Client: What surface of the target, a DNA topoisomerase (ATP-hydrolyzing), does this nanobody cover?

Target: MIQLFVAHRHEVLIRKTKYELQQAEKRAHILEGLIIALNNLDAVIELIRGSRTPEDARNGLINNFNLSEIQAKAILDLRLQKLTGLEMDKN

Starting nanobody: QVQLQESGGGLEQPGGSLRLSCATSGVTGDIEAMGWYRQAPGKQRELVATFVSDGRPLYADFVEGRFTISRDNAKNTVYLQMNGLRPEDTAVYYCHALLFDEEHEDYDLYWGQGTQVTVSS

Modelled complex:
């Protein structure tokens, strides 16, 4: 009985840890895509502005910058915040 | 609200040094990346250096080992030590920060007013 209780606690901890790792890996993957966009910022902005549809912009980001779909989505959802002397529309 | 304040720009001679600072305030989430862009008149913005959340710095190729980015975690401040300055380094230098917005589950990119760096020819 005691060994089953300890084994159950270990399994619950292992599942929680796997979930947290998967979320961290997903977030790191998205961040890598955002860093690619930061490194090519004006080119990314020009591509988005030159696209006729959101689908065309997404596909352009994927193809021209070797991004995944979730990375391209995060870039399209990226908000350029207004600070002193800068103002940009939301994508 | 989030504010980024750059300082440390100025006039320098070729081969000289400057140290730029960027302090943040009003941050309510994690800073995922923080660093520096530059823009010379009539040119596109270009990334100079950035820290990502894993602590590893990224540098543009033109830096060629002359600049070092660092941070003071206790102050939410990032620095750019600029050595071996060249006339080509003349530009406005903007601090930037990439933040995760927990409310919308999206990322926001902020940058400040900029600080002028001028290297005489």
């Amino acid at each position: 009985m005691i060994q089953l209780f300890v084994a159950h606690r270990h399994e619950v901890l292992i599942r929680k840890t796997k979930y947290e790792l998967q979320q961290a890996e997903k977030r790191a993957h998205i961040l890598e895509g955002l860093i690619i966009a930061l490194n090519n910022l004006d080119a990314v902005i020009e591509l988005i502005r030159g696209s006729r549809t959101p689908e065309d912009a997404r596909n352009g980001l994927i193809n021209n910058f070797n991004l995944s779909e979730i990375q391209a989505k995060a870039i399209l959802d990226l908000r350029l915040q207004k600070l002193t002397g800068l103002e940009m529309d939301k994508n | 609200q989030v504010q980024l304040q750059e300082s440390g720009g100025g006039l320098e001679q070729p081969g000289g040094s400057l140290r730029l600072s960027c302090a943040t305030s009003g941050v309510t989430g994690d800073i995922e990346a923080m660093g520096w862009y530059r823009q010379a008149p009539g040119k596109q913005r270009e990334l100079v250096a950035t820290f990502v959340s894993d602590g590893r710095p990224l540098y543009a190729d033109f830096v060629e080992g002359r600049f070092t980015i660092s941070r003071d975690n206790a102050k939410n401040t990032v620095y750019l030590q600029m050595n071996g300055l060249r006339p080509e380094d003349t530009a406005v230098y903007y601090c930037h920060a990439l933040l995760f917005d927990e409310e919308h589950e999206d990322y926001d990119l902020y940058w400040g007013q900029g600080t002028q760096v001028t290297v005489s020819s």

Consultant: It covers a leucine-rich helical face with charged edges, and a short strand that pairs with the nanobody's CDR3 loop. Residues are numbered sequentially along each chain, with no antibody scheme. The structures and binding effects are all model predictions, so experiments could disagree.

Client: What happens in a round with D101G and D106N, both in CDR3?

Consultant: The binder's Asp101 forms a salt bridge with target Arg79, while its Asp106 lies near the like-charged target Asp77. Predicted binding is essentially unchanged, so the starting design stays. Gly101 has no stable contact, Asn106 only grazes Asp77, and binder His104 loses its hydrogen bond to Arg79. Reduced repulsion may offset those losses.

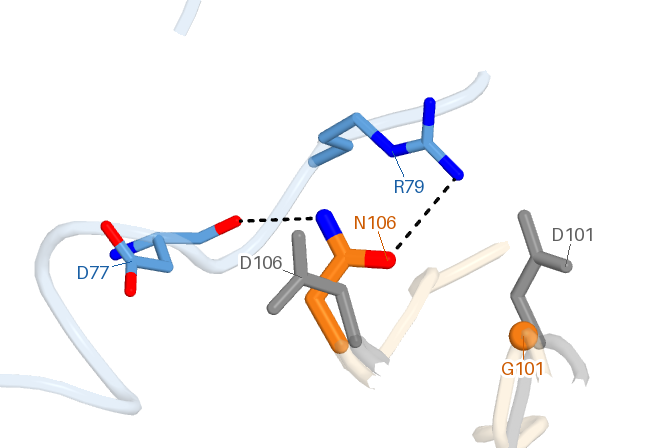
D101G and D106N with target Asp77 and Arg79, showing old side chains in gray, new ones in orange and target residues in blue. Here and below, any dashes link polar atoms that lie close in one sampled model; the discussion ignores those that don't recur across predictions.

Client: And H104Y with D106P?

Consultant: His104 packs against and hydrogen-bonds to target Arg79; Asp106 is beside target Asp77. Again, predicted binding is about the same. Tyr104 finds no lasting contact, Pro106 rests against Asp77, and the binder's Asp101 bridge disappears. Perhaps those Arg79 contacts contribute little.

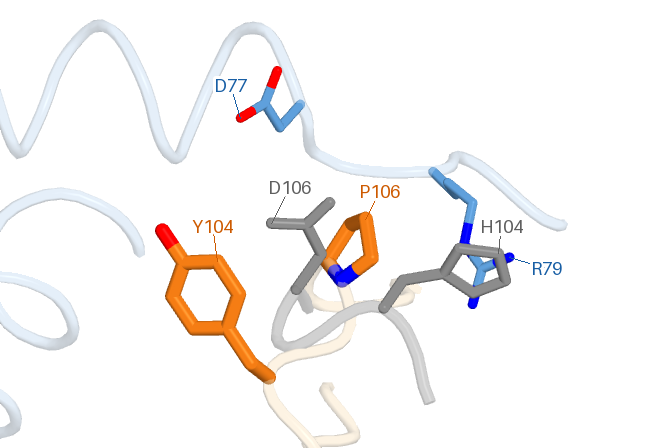
H104Y and D106P near target Asp77 and Arg79, with the old binder overlaid on the new pose.

Client: What about H104Q alone?

Consultant: This replaces the same histidine on target Arg79, and is expected to neither help nor hurt. Gln104 hardly reaches Arg79, while binder Arg45 gains packing against target Asp42. The histidine appears dispensable.

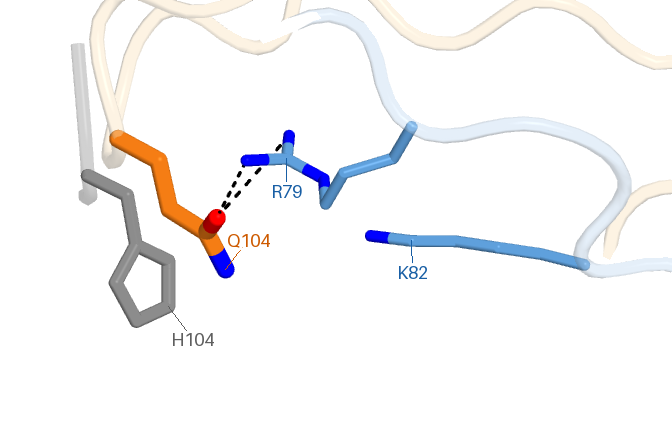
H104Q with target Arg79 and Lys82.

Client: How does E32P fare in CDR1?

Consultant: Glu32 makes a salt bridge with target Arg27 and lies against target Leu31. The change is predicted to weaken binding and is dropped. The resulting pose is too uncertain to read contacts from, but proline removes the charge and restricts the backbone, and either could matter.

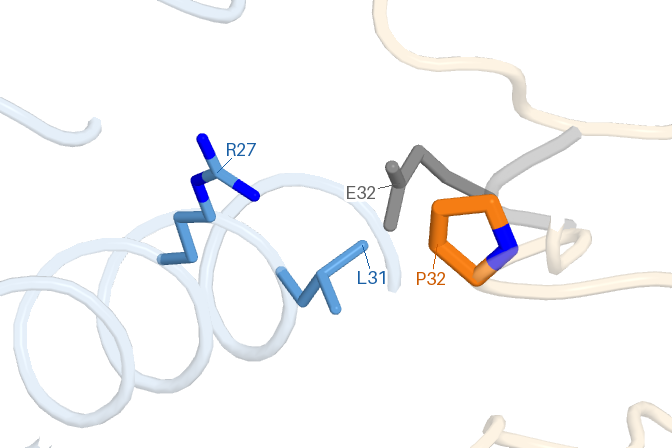
E32P with target Arg27 and Leu31.

Client: What does Y110L do?

Consultant: Tyr110, in CDR3, packs against Gln81 on the target's strand. Predicted binding is improved, making this the best design so far. Leu110 touches both Gln81 and target Leu83, although binder His104 loses its hydrogen bond. A compact aliphatic side chain probably fits here better than a ring.

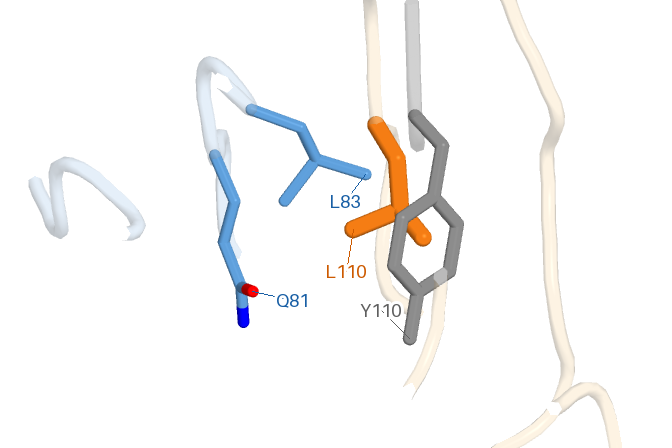
Y110L with target Gln81 and Leu83.

Client: From there, what about D106Q and D108S?

Consultant: In this design both aspartates form salt bridges with target Arg79, and Asp108 also hydrogen-bonds to target Gln81. The pair is predicted to strengthen binding, and both changes are kept. Gln106 hydrogen-bonds to Arg79 and the backbone of target Asp77, while Ser108 only brushes target Leu78 and Arg79. The binder's Asp101 bridge also goes. A neutral amide may suit this mix of charges better than clustered acids, though neither change can be credited alone.

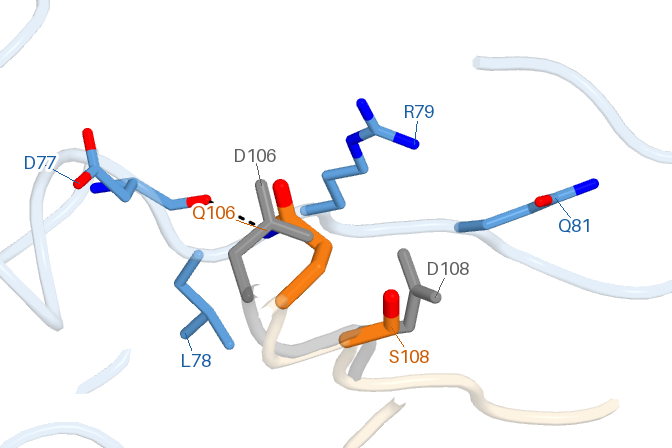
D106Q and D108S with target Asp77, Leu78, Arg79 and Gln81.

Client: And F100Y, also in CDR3?

Consultant: Phe100 lies against target Arg27. Predicted binding is effectively unchanged, so phenylalanine stays. Tyr100 packs the same way, suggesting its hydroxyl adds little.

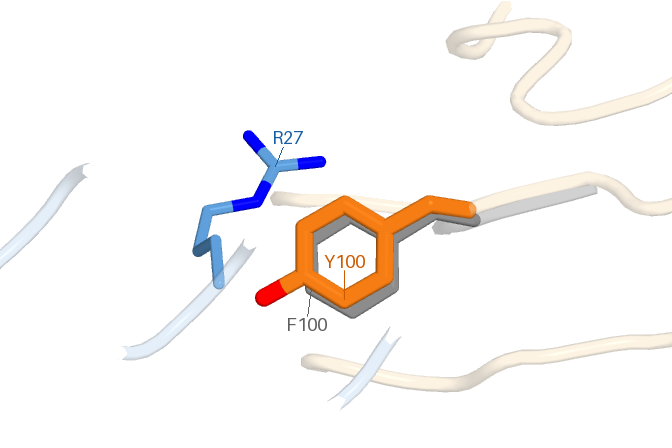
F100Y with target Arg27.

Client: What comes of S53N with Y107T?

Consultant: Ser53, in CDR2, grazes target Leu31. Tyr107 packs against target Ile30 and Leu34 and pairs its backbone with target Arg79. The result is a better predicted binder, and both changes carry forward. Asn53 remains peripheral, while binder Glu32 regains packing against Leu31. Thr107 keeps the backbone pairing, contacts Leu34 and target Leu78, and hydrogen-bonds to target Arg27. Threonine's combination of methyl and hydroxyl may suit this spot, but its effect isn't isolated.

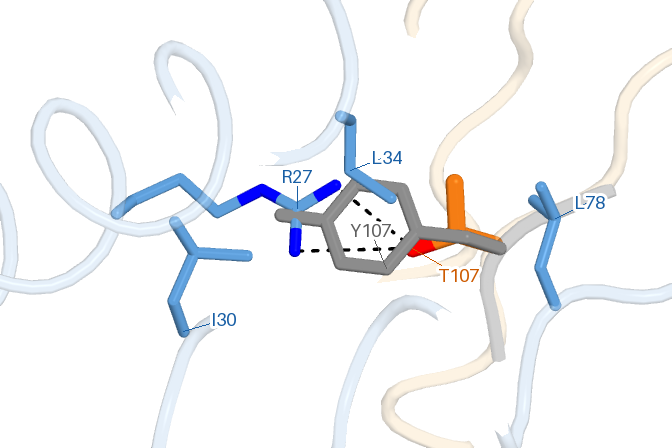
Y107T with target Arg27, Ile30, Leu34 and Leu78.

Client: Suppose F100Y comes with L109M?

Consultant: Phe100 rests on target Arg27. Leu109 sits against target Leu38, Leu41 and Leu80, its backbone bonded to target Arg79 and Gln81. Together the changes are expected to hurt, and neither is kept. Both residues retain their partners, so contacts don't explain it. Since F100Y alone was neutral earlier, the more flexible methionine is the likelier cause.

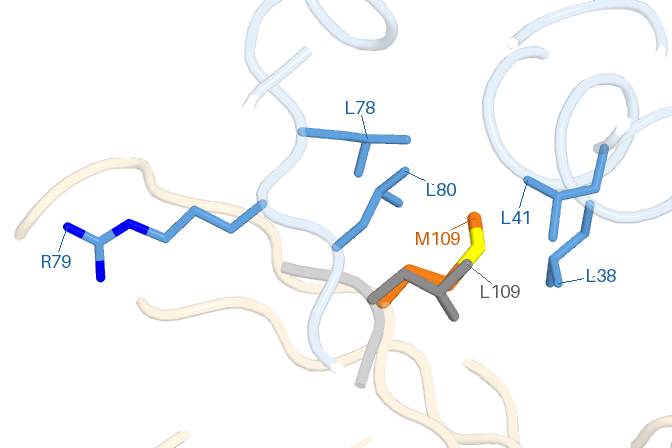
L109M with target Leu38, Leu41, Leu78, Arg79 and Leu80.

Client: How about F100S and L110Y?

Consultant: Phe100 covers target Arg27, and Leu110 meets target Gln81 and Leu83. Predicted binding is sharply reduced, so the pair is discarded. Ser100 loses steady contact and binder Thr107 loses its bond to Arg27, although binder His104 now packs there. Tyr110 touches both of leucine's partners, but it reverses an earlier gain, so both changes may contribute.

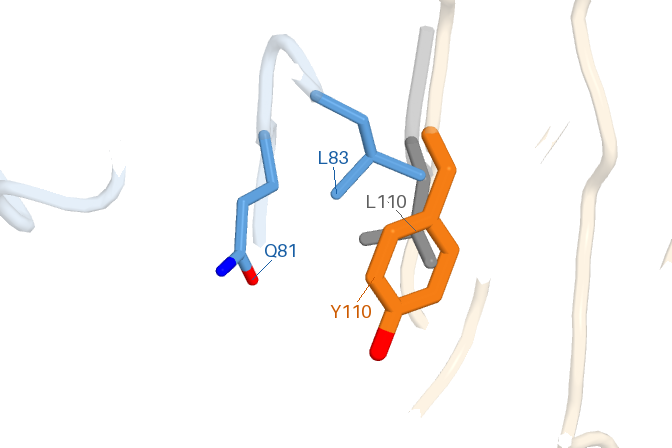
L110Y with target Gln81 and Leu83.

Client: What does N53M do?

Consultant: Asn53 has only a glancing contact with target Leu31. The variant is a poorer predicted binder and is set aside. Met53 makes no stable contact, while binder Leu109 picks up target Leu78. Possibly a long hydrophobic side chain is left exposed where a small polar one is comfortable.

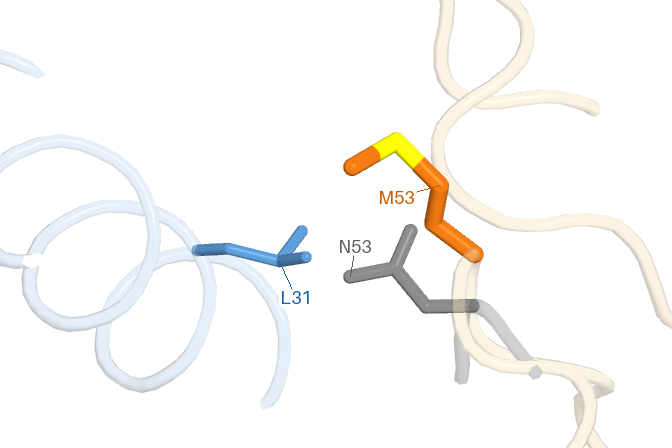
N53M with target Leu31.

Client: And F100K with Q106R?

Consultant: Phe100 packs against target Arg27, while Gln106 bonds to target Arg79 and the Asp77 backbone. These changes are predicted to weaken binding and are dropped. Lys100 still touches Arg27, and Arg106 sits near Arg79 without glutamine's hydrogen bonds. Each puts a positive charge beside an arginine, so repulsion is plausible.

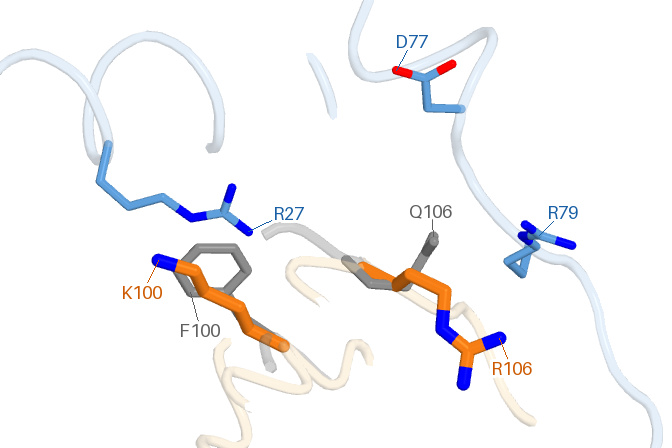
F100K and Q106R with target Arg27, Asp77 and Arg79.

Client: What about F100Y alone, now that the binder has Thr107?

Consultant: Phe100 still lies on target Arg27. The change leaves predicted binding about level and isn't adopted. Tyr100 preserves the contact, which further implicates methionine in the round with L109M.

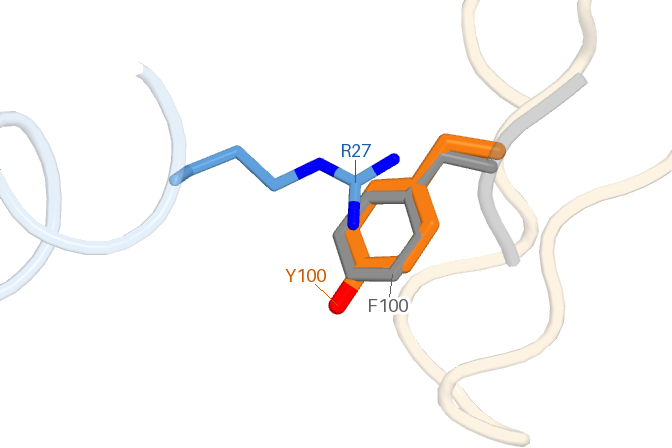
F100Y beside target Arg27.

Client: How do E32D and L109I fare?

Consultant: Glu32 bridges to target Arg27 and touches target Leu31; Leu109 nestles against target Leu38, Leu41 and Leu80. This is a much poorer predicted binder, so neither change stays. Asp32 keeps both contacts, but Ile109 trades Leu41 for target Leu78, and binder Thr107 loses its bond to Arg27. The shorter acid or isoleucine's earlier branching could disturb the fit; this round can't separate them.

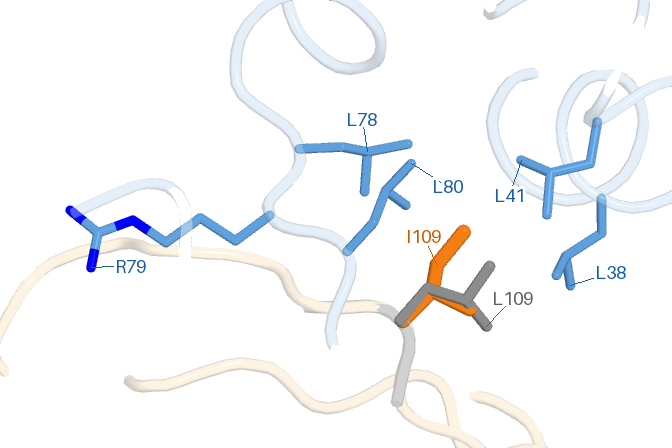
L109I with target Leu38, Leu41, Leu78, Arg79 and Leu80.

Client: And S108G?

Consultant: Ser108 only skims target Leu78 and Arg79. Replacing it is expected to hurt considerably, so serine stays. Gly108 skims the same residues and binder Leu109 gains Leu78, which doesn't account for the drop. Glycine may loosen the backbone between binder residues 107 and 109, both paired with the target's strand.

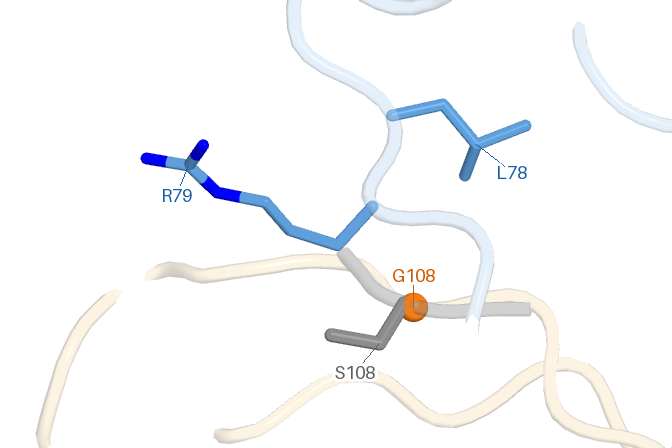
S108G with target Leu78 and Arg79.

Client: What happens with F100M and L110F?

Consultant: Phe100 contacts target Arg27, and Leu110 contacts target Gln81 and Leu83. Predicted binding is greatly reduced, and the pair is dropped. Both replacements keep those partners, Met100 adds target Leu34, and binder Glu102 bridges to Arg27. However, binder Thr107 loses its hold on Arg27 and Leu34. Methionine may crowd it, or a ring at 110 may again fit poorly.

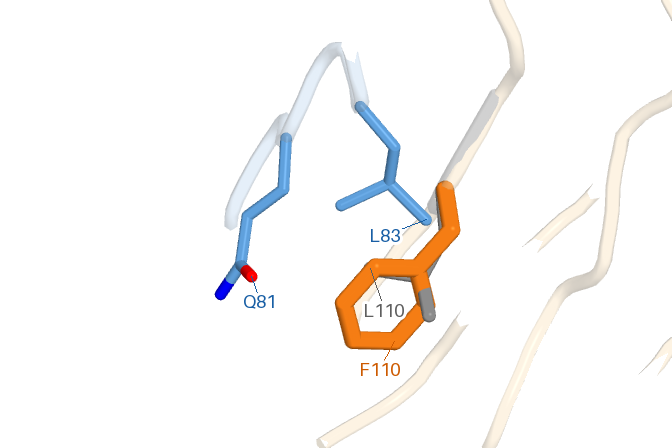
L110F with target Gln81 and Leu83.

Client: What about T107Y with S108D?

Consultant: Thr107 bonds to target Arg27 and packs against target Leu34 and Leu78; Ser108 lightly touches Leu78 and target Arg79. Restoring these starting residues is predicted to weaken binding, so the best design so far stands. Tyr107 regains target Ile30 and Asp108 bridges to Arg79, but the Arg27 bond goes, as does binder Gln106's bond to the target Asp77 backbone. Binder Glu32 and Arg45 also lose packing. Those losses apparently outweigh the salt bridge.

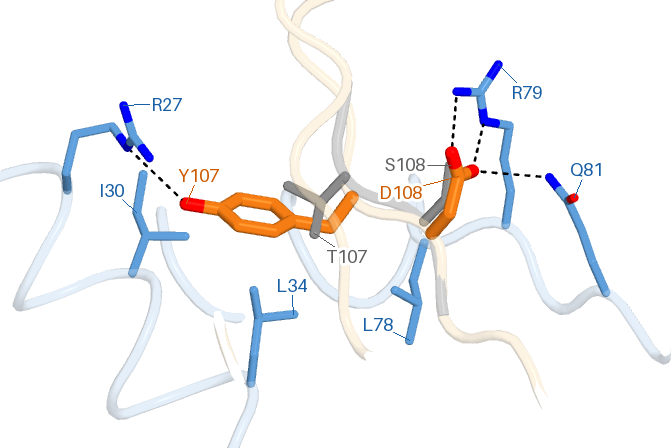
T107Y and S108D with target Arg27, Ile30, Leu34, Leu78, Arg79 and Gln81.

Client: And L58F with L98F?

Consultant: Leu58, in CDR2, grazes target Ile35, while Leu98, in CDR3, packs against target Leu34. The pair is expected to hurt badly and is discarded. Phe58 has no stable contact. Phe98 reaches target Leu31, Leu34, Leu38 and Leu78, but the binder's framework Tyr37 loses its packing on Leu38 and target Leu41, and its hydrogen bond to the Leu38 backbone. The added bulk may shift the binder on the helix.

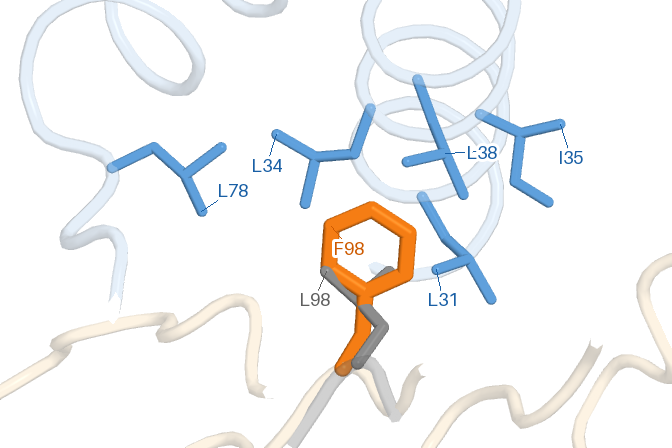
L98F with target Leu31, Leu34, Ile35, Leu38 and Leu78.

Client: Which design comes out best overall?

Consultant: The one carrying S53N, D106Q, Y107T, D108S and Y110L. It is a far better predicted binder than the start, and its interface is modelled with confidence.

Final nanobody: QVQLQESGGGLEQPGGSLRLSCATSGVTGDIEAMGWYRQAPGKQRELVATFVNDGRPLYADFVEGRFTISRDNAKNTVYLQMNGLRPEDTAVYYCHALLFDEEHEQTSLLWGQGTQVTVSS

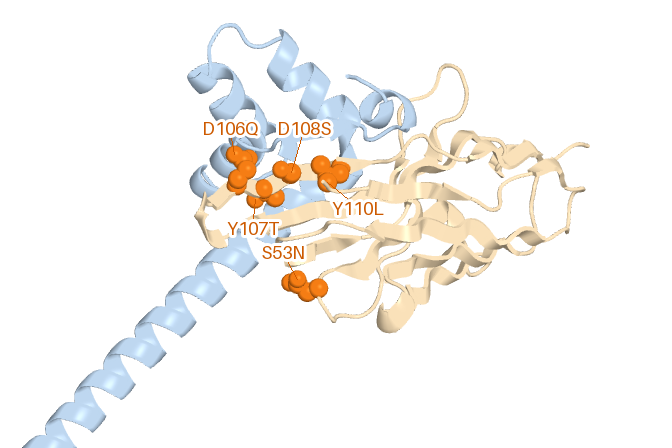
The final complex, with the target pale blue, the binder pale orange and side chains that differ from the start as orange spheres.

Client: So what does this target want from a binder?

Consultant: The predictions favor backbone pairing with the target's strand, through binder residues 107, 109 and 111, alongside well-fitted hydrophobic packing. On the binder, that means leucine at 109 against the target's leucine cluster, leucine at 110 by target Leu83, and probably leucine at 98. Framework Tyr37, Arg45 and Trp111 also carry the interface, though they are never varied.

Around target Arg27, the predictions favor binder Glu32, phenylalanine or tyrosine at 100, and Thr107. Near target Asp77 and Arg79, they favor neutral, polar Gln106 and Ser108, while binder positions 101 and 104 look tolerant.

They disfavor binder proline at 32, methionine at 53, glycine at 108 and tyrosine at 110. From paired changes, and so less certainly, they also argue against positive charges beside the target's arginines, other shapes at 109 and extra bulk at 98.